Mutating a nanobody against a DUF402 protein

The target was a DUF402 domain-containing protein from Paenibacillaceae, possibly just one domain of it. The nanobody's modelled site spanned several strands, the loop joining two of them, and an adjacent helical region.

Target sequence: MPKYEIFKQDNWNMILADVKGTKIEVLEISSEWGEDKHVFYSRPEMMHWVHSHYKPEEFVGRDQEYEQIIENFKKI

Starting nanobody: EVQLVESGGGLVKPGGSLRLSCAASGFTISDYTMAWFRQAPGKEREFVSKILEDGTTNYADSVKGRFTISRDNAKNSLYLQMNSLRAEDTAVYYCARRANVLSPDLDIWGQGTLVTVSS

Predicted structure:
Amino acid sequence: MPKYEIFKQDNWNMILADVKGTKIEVLEISSEWGEDKHVFYSRPEMMHWVHSHYKPEEFVGRDQEYEQIIENFKKI
Amino acid sequence: EVQLVESGGGLVKPGGSLRLSCAASGFTISDYTMAWFRQAPGKEREFVSKILEDGTTNYADSVKGRFTISRDNAKNSLYLQMNSLRAEDTAVYYCARRANVLSPDLDIWGQGTLVTVSS
């Protein structure tokens, strides 16, 4: 089980993170697209990707979900 | 203005090869996870192959070793090389761009190109 659940929409669509020293692995799970694994070697590197990957315009009407995702990434 | 246009579908005999193309406009394909999906008559759309931003590729088990996904960043195009084609590969093939894992309704899809594998 990864150390962090960033956001869980349901059992088939969620974002997980696992921190192993300076290495951060982010796993995006999608029912239709499968799993995507993203690897980072620092928190600034990860946060740069987070802000470019999760865009606020893709969460119109879902601002609380967007903010939760961003805040949860910051906590790891 | 974001568009995906597939081409290269057609009729091919079992054991044959076909190369599908997907021309992308309105965005840079190397910034997104791109994929091929297919839908056979009477079946749900199924994943075929994807290529991530960093170039990592994945394939459905049913096509591993026979299909190869690639992209040409200079032409902003995605490709699927299909070898050793079988009757069960008959489907409409779709090019797709991933929005994010939590916003599947924002994924972008092409109109599809028909591949028929028949004697």

All structures and binding outcomes here were computational estimates, and none was measured.

In the starting model, target W33 was surrounded by binder T33, A35, F37, A96, R98 and D107. Binder R45 and K50 formed salt bridges with target E32 and D36, respectively, while CDR3 reached across to target I15, E58 and R62. Each variant was built on, and compared with, the best design up to that point, the working design.

Following K50->R in CDR2, the target was predicted to be bound less well than by the starting design. The lysine had hydrogen-bonded to the backbone of target W33 and E35 while pairing with D36. Arginine kept the charge but gave no reliable pose, suggesting that its broad guanidinium group could not replace the compact amine.

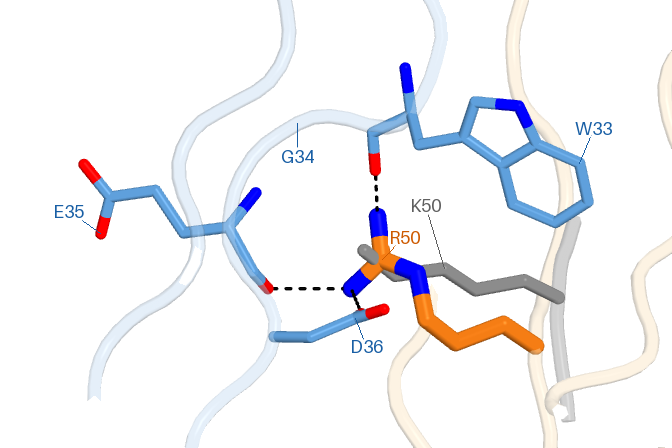
K50->R beside target W33, G34, E35 and D36, with the old side chain gray, the new one orange and target residues blue. Throughout, dashed lines are the polar contacts of just the one model drawn; the text counts only contacts that most of the models share.

If V101->T were made in CDR3, the prediction ran, binding would be greatly improved. Valine had lain against target I15, E28, I29 and S30, whereas the similarly shaped but more polar threonine sat against E58 and F59. Binder Y32 gained a hydrogen bond to target E58, and binder N100 left target Y54, E58 and F59. The benefit probably came from this wider reseating, and the variant became the working design.

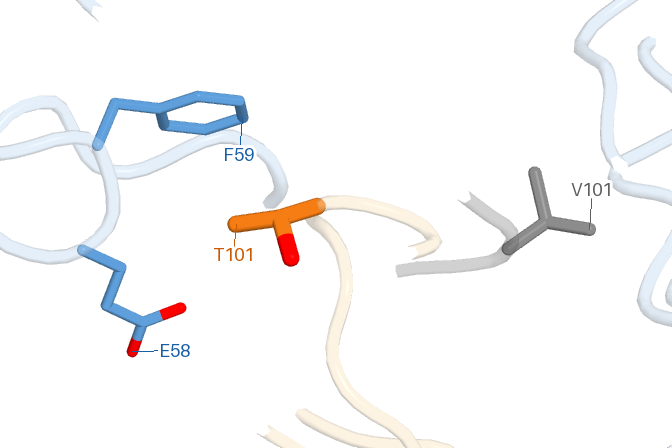
V101->T with target E58 and F59, the old binder laid onto the new pose.

Swapping in T33->S in CDR1 left a far weaker predicted binder. Serine still touched target W33 and hydrogen-bonded to D36, but no longer packed against D36, and binder D107 lost its packing on target W33. Threonine's extra methyl group apparently kept this corner snug.

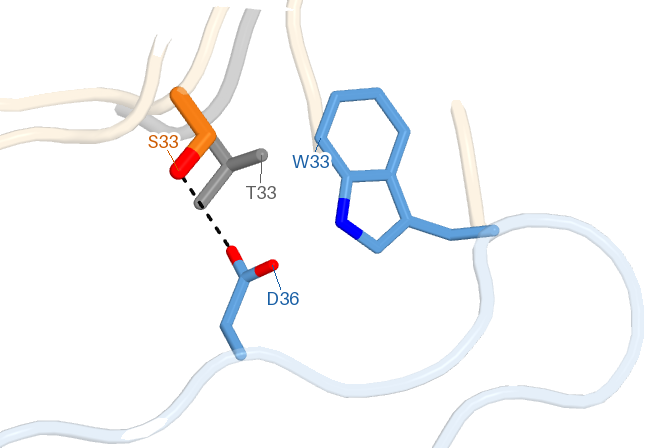
T33->S with target W33 and D36.

Where D107->I was made in CDR3, computed affinity fell sharply. The aspartate had sat near the like charge of target E32, but it had also packed against and hydrogen-bonded to W33. Isoleucine yielded no dependable pose, so that bond was perhaps worth more than relief from the repulsion.

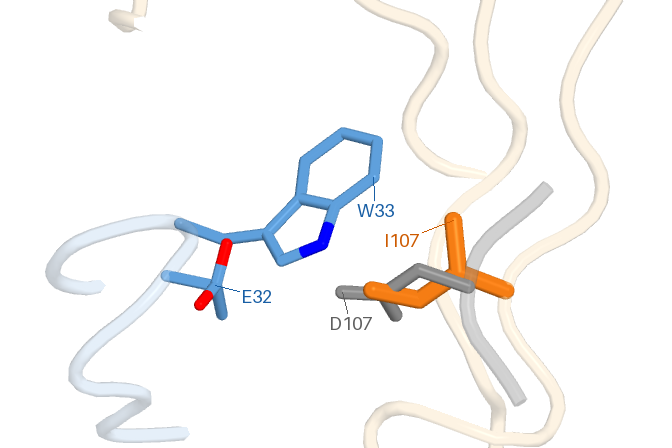
D107->I with target E32 and W33.

For A99->R in CDR3, the direction of predicted binding was downward. Alanine had made no steady contact, while arginine hydrogen-bonded to target N13, and binder L102 picked up target F7. These added contacts did not explain the decline.

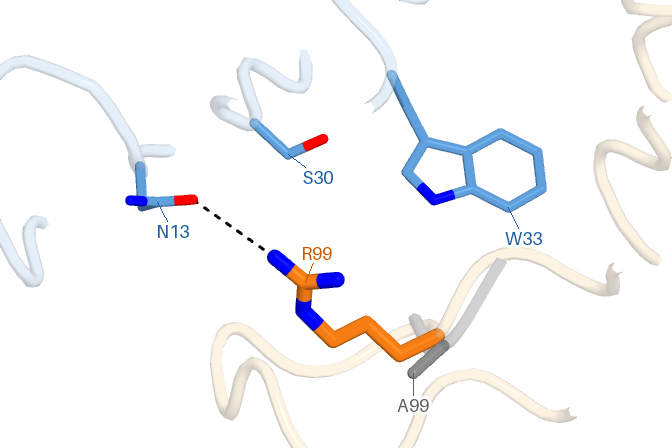
A99->R with target N13, S30 and W33.

Following T33->K, the target was expected to be bound far less well. Threonine had fitted against target W33 and D36, and the lysine variant could not be placed with confidence. A positive charge might seem to suit D36, but the long side chain probably lacked room.

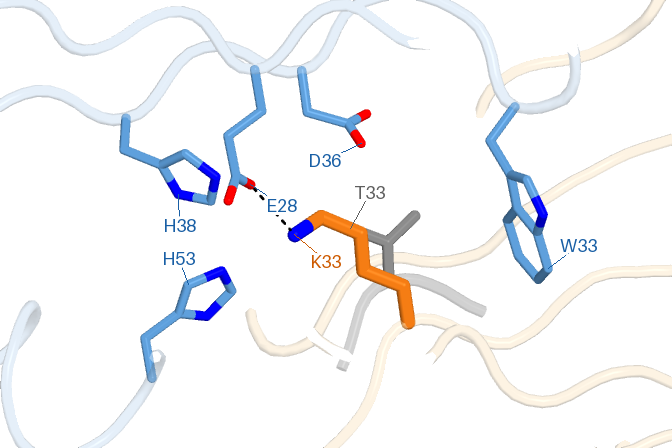
T33->K with target E28, W33, D36, H38 and H53.

If T101->P were made, binding would be severely compromised, according to the model. Threonine's packing against target E58 and F59 gave way to an uncertain pose. Proline removes both the hydroxyl and the backbone NH and restricts the chain, any of which could have upset CDR3.

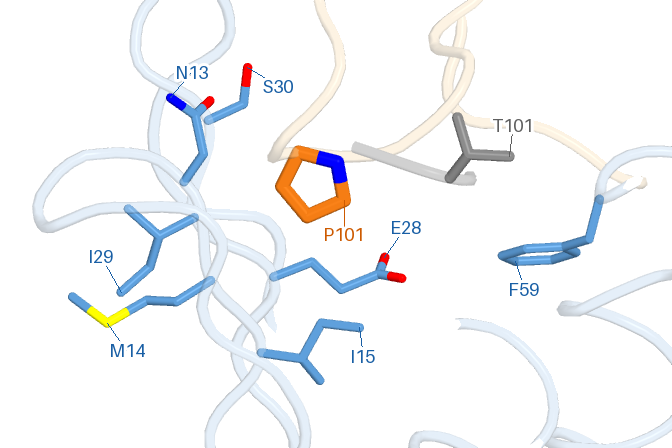
T101->P laid onto the earlier design's pose, with target N13, I15, E28, S30 and F59.

With T33->H swapped in, the nanobody ended up a much weaker predicted binder. Histidine only grazed target W33, D36 and their neighbours, without threonine's hydrogen bond. Although CDR3 found some new contacts, binder K50, E53 and N100 lost hydrogen bonds to target E35, W49 and H53, respectively, as though the ring had wedged that side open.

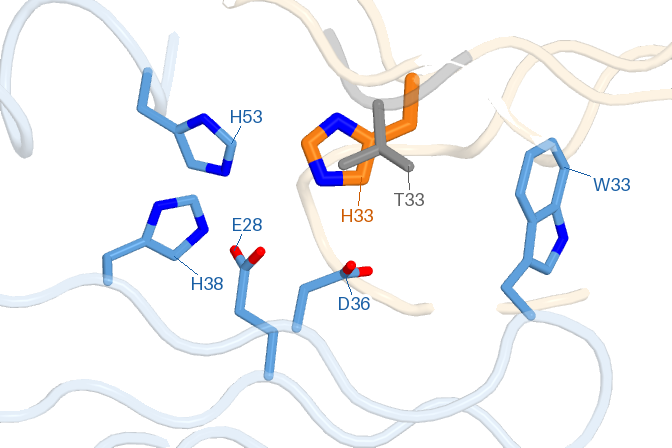
T33->H with target E28, W33, D36, H38 and H53.

Where L52->Y was introduced in CDR2, modelled affinity dropped steeply. Leucine had rested against target D36, and tyrosine gave no trustworthy pose. With binder T33 and K50 also gathered around that aspartate, an aromatic ring may have been too bulky.

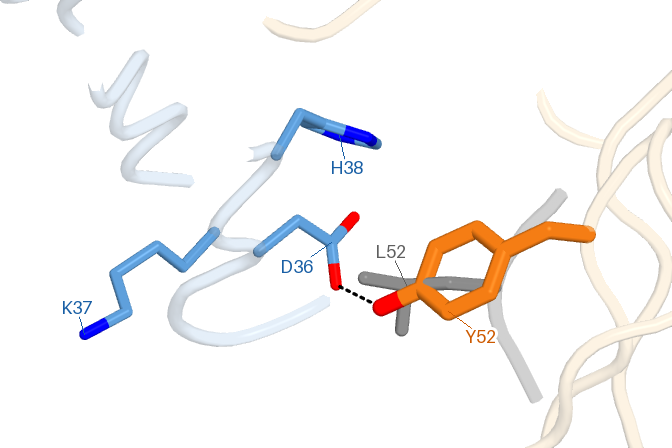
L52->Y with target D36, K37 and H38.

For T101->A, predicted binding moved strongly downward. Alanine kept target F59 but lost E58, and binder E53 and N100 lost their hydrogen bonds to target W49 and H53. Since valine and proline had also fared much worse than threonine, the position seemed to need a branched shape and a hydroxyl together.

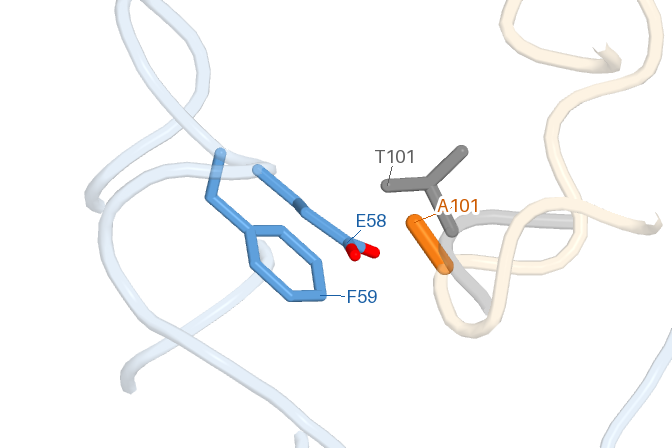
T101->A with target E58 and F59.

Following S103->H in CDR3, the target was predicted to be bound better than by the working design. Serine had hydrogen-bonded only to target R62. Histidine bonded to Q9, R62 and E65 and packed against the first two, so its ring, able to donate and accept hydrogen bonds, plausibly bridged this polar patch between strand and helix. H103 joined T101 in the working design.

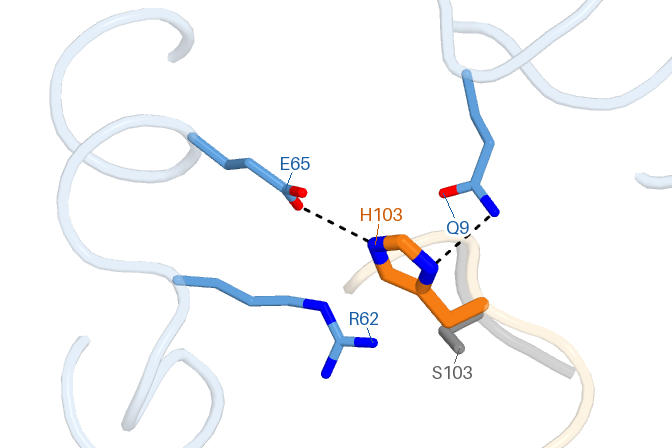
S103->H with target Q9, R62 and E65.

If L102->D were made in CDR3, binding would be expected to suffer badly. Leucine had covered target N13, M14 and I15, and no credible pose emerged with aspartate. Burying a carboxylate against this partly hydrophobic strand, near target E28, was probably costly.

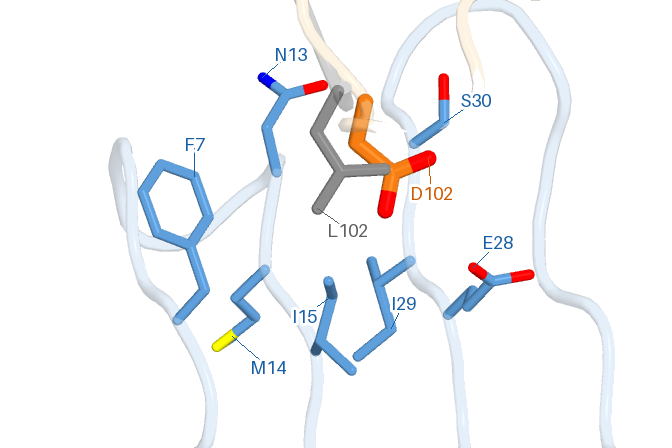
L102->D with target F7, N13, M14, I15 and E28.

Swapping in R98->F in CDR3 produced a far weaker binder in the prediction. Arginine had lain against target W33 and formed salt bridges with both E28 and D36. Phenylalanine left the pose unresolved, presumably because a neutral ring offered nothing to the two carboxylates.

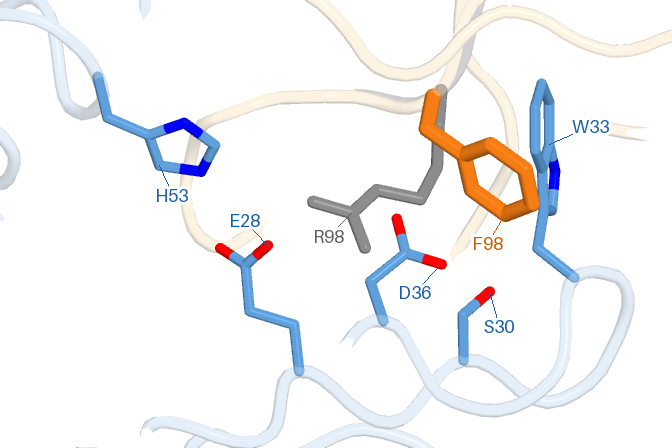
R98->F laid onto the earlier design's pose, with target E28, S30, W33, D36 and H53.

Where L102->M was made, computed affinity climbed. Methionine kept leucine's contacts with target N13, M14 and I15 and added F7 and E28. Binder N100 also settled against target Y54, and binder P104 against target N13. A longer, flexible, still nonpolar side chain seemed to follow the strand surface more closely, and M102 was carried forward with T101 and H103.

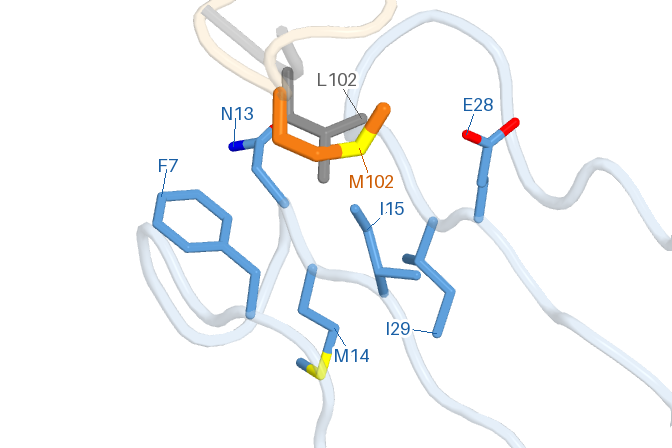
L102->M with target F7, N13, M14, I15 and E28.

For D107->T, the predicted direction was steeply downward. Threonine merely brushed target W33, without aspartate's hydrogen bond, and the salt bridge from binder R45 to target E32 disappeared along with some CDR3 packing. Taken with the isoleucine result, this suggested that the indole NH was best served by a carboxylate.

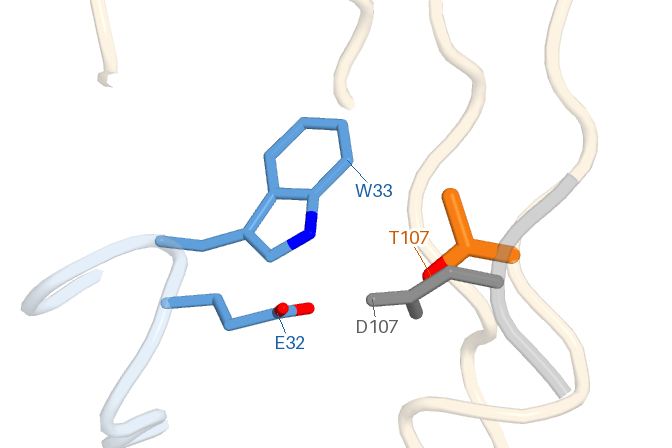
D107->T with target E32 and W33.

Following H103->S, a return to the original residue, the target was expected to be bound less well. Serine retained the hydrogen bond to target R62 but gave up Q9 and E65. Binder D105 gained a salt bridge to that arginine and binder L106 packed against it, apparently without making up for histidine's reach. H103 stayed.

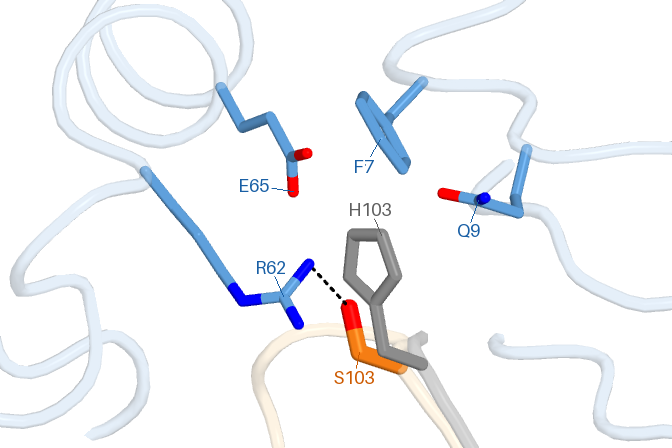
H103->S with target F7, Q9, R62 and E65.

If P104->T were made in CDR3, modelled binding would be heavily compromised. Proline had packed against target N13, which threonine hardly reached. Binder N100 and H103 also lost packing on target Y54 and Q9, respectively, so the rigid ring may have been holding its neighbours in position.

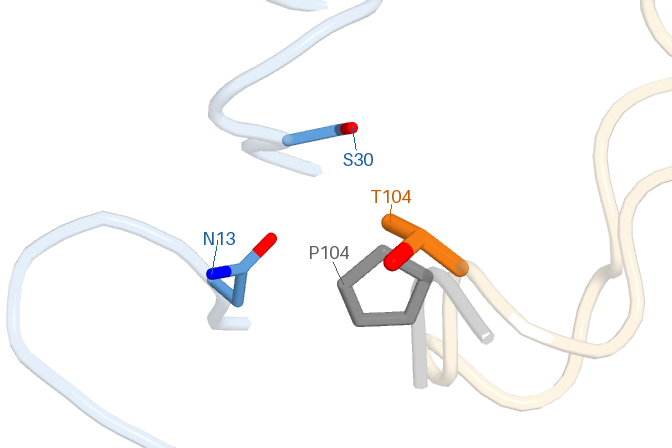
P104->T with target N13 and S30.

With N100->F swapped into CDR3, the nanobody came out a far weaker predicted binder. Asparagine had hydrogen-bonded to the backbone of target H53 and packed against H53 and Y54. Phenylalanine lost that bond and spread over target Y54, K55, E58 and F59. Binder R97 gained a salt bridge to target E58, but binder D31 lost its bridge to target K55, and binder T33 let go of target D36. The extra packing seemed to come at the expense of CDR1.

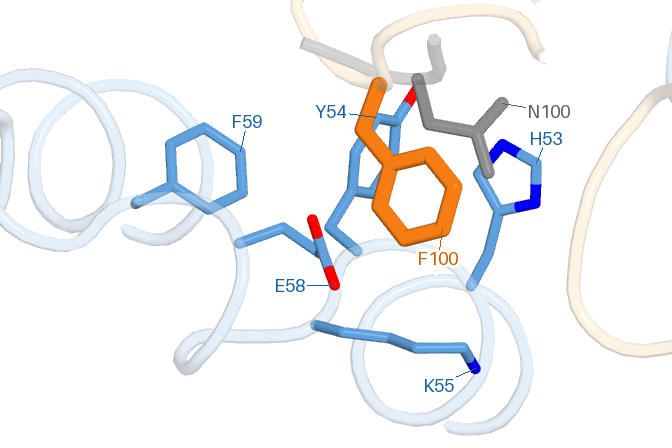
N100->F with target H53, Y54, K55, E58 and F59.

Where R97->Y was made at the base of CDR3, predicted affinity plunged. Arginine had only skimmed target W33 and E58, yet tyrosine gave no reliable pose. Direct contacts did not account for this, though the arginine may have supported the loop or complemented the acidic surface.

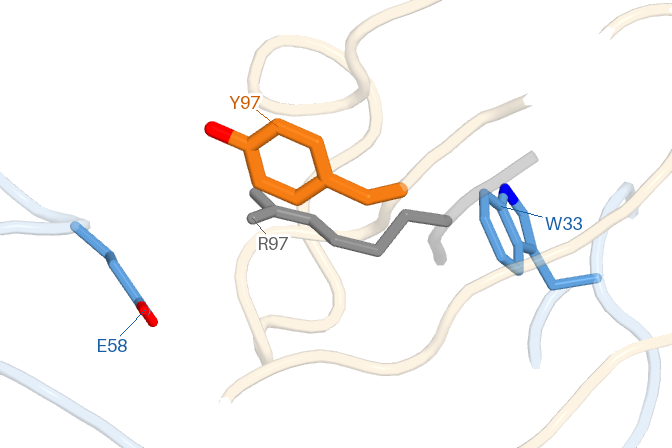
R97->Y with target W33 and E58.

The best design overall was V101->T/L102->M/S103->H. It was predicted to bind far better than the starting nanobody, with a confidently modelled interface.

Final sequence: EVQLVESGGGLVKPGGSLRLSCAASGFTISDYTMAWFRQAPGKEREFVSKILEDGTTNYADSVKGRFTISRDNAKNSLYLQMNSLRAEDTAVYYCARRANTMHPDLDIWGQGTLVTVSS

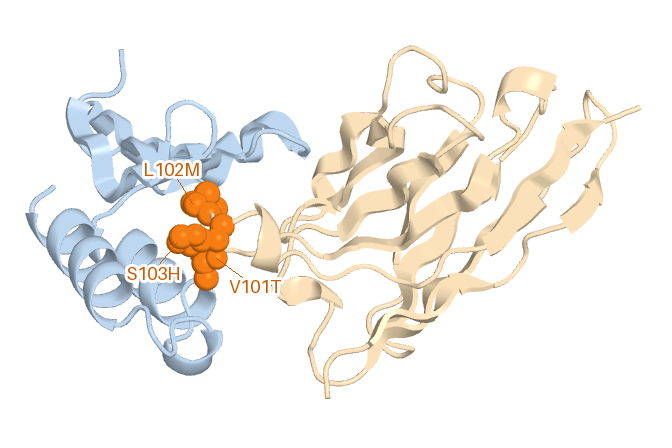
The whole final complex, with the target pale blue, the binder pale orange and the side chains of V101->T/L102->M/S103->H as orange spheres.

The predictions favored a binder that enclosed target W33 and paired with the acids around it. On the binder, that meant T33, A35, F37 and A96 packed around the indole, D107 accepting its hydrogen bond, and R45, K50 and R98 supplying salt bridges. In CDR3 they favored an amide at 100 for the backbone of target H53, threonine at 101 against target E58 and F59, a flexible nonpolar methionine at 102 across the strands, histidine at 103 for target Q9, R62 and E65, and proline at 104.

They disfavored trimming or enlarging binder T33, adding bulk at 50, 52, 99 or 100, putting an acid at 102, and removing the charges at 97, 98 or 107. New contacts alone did not ensure better predicted binding, particularly when the hydrogen bonds around target W33, D36 and H53 were lost in exchange.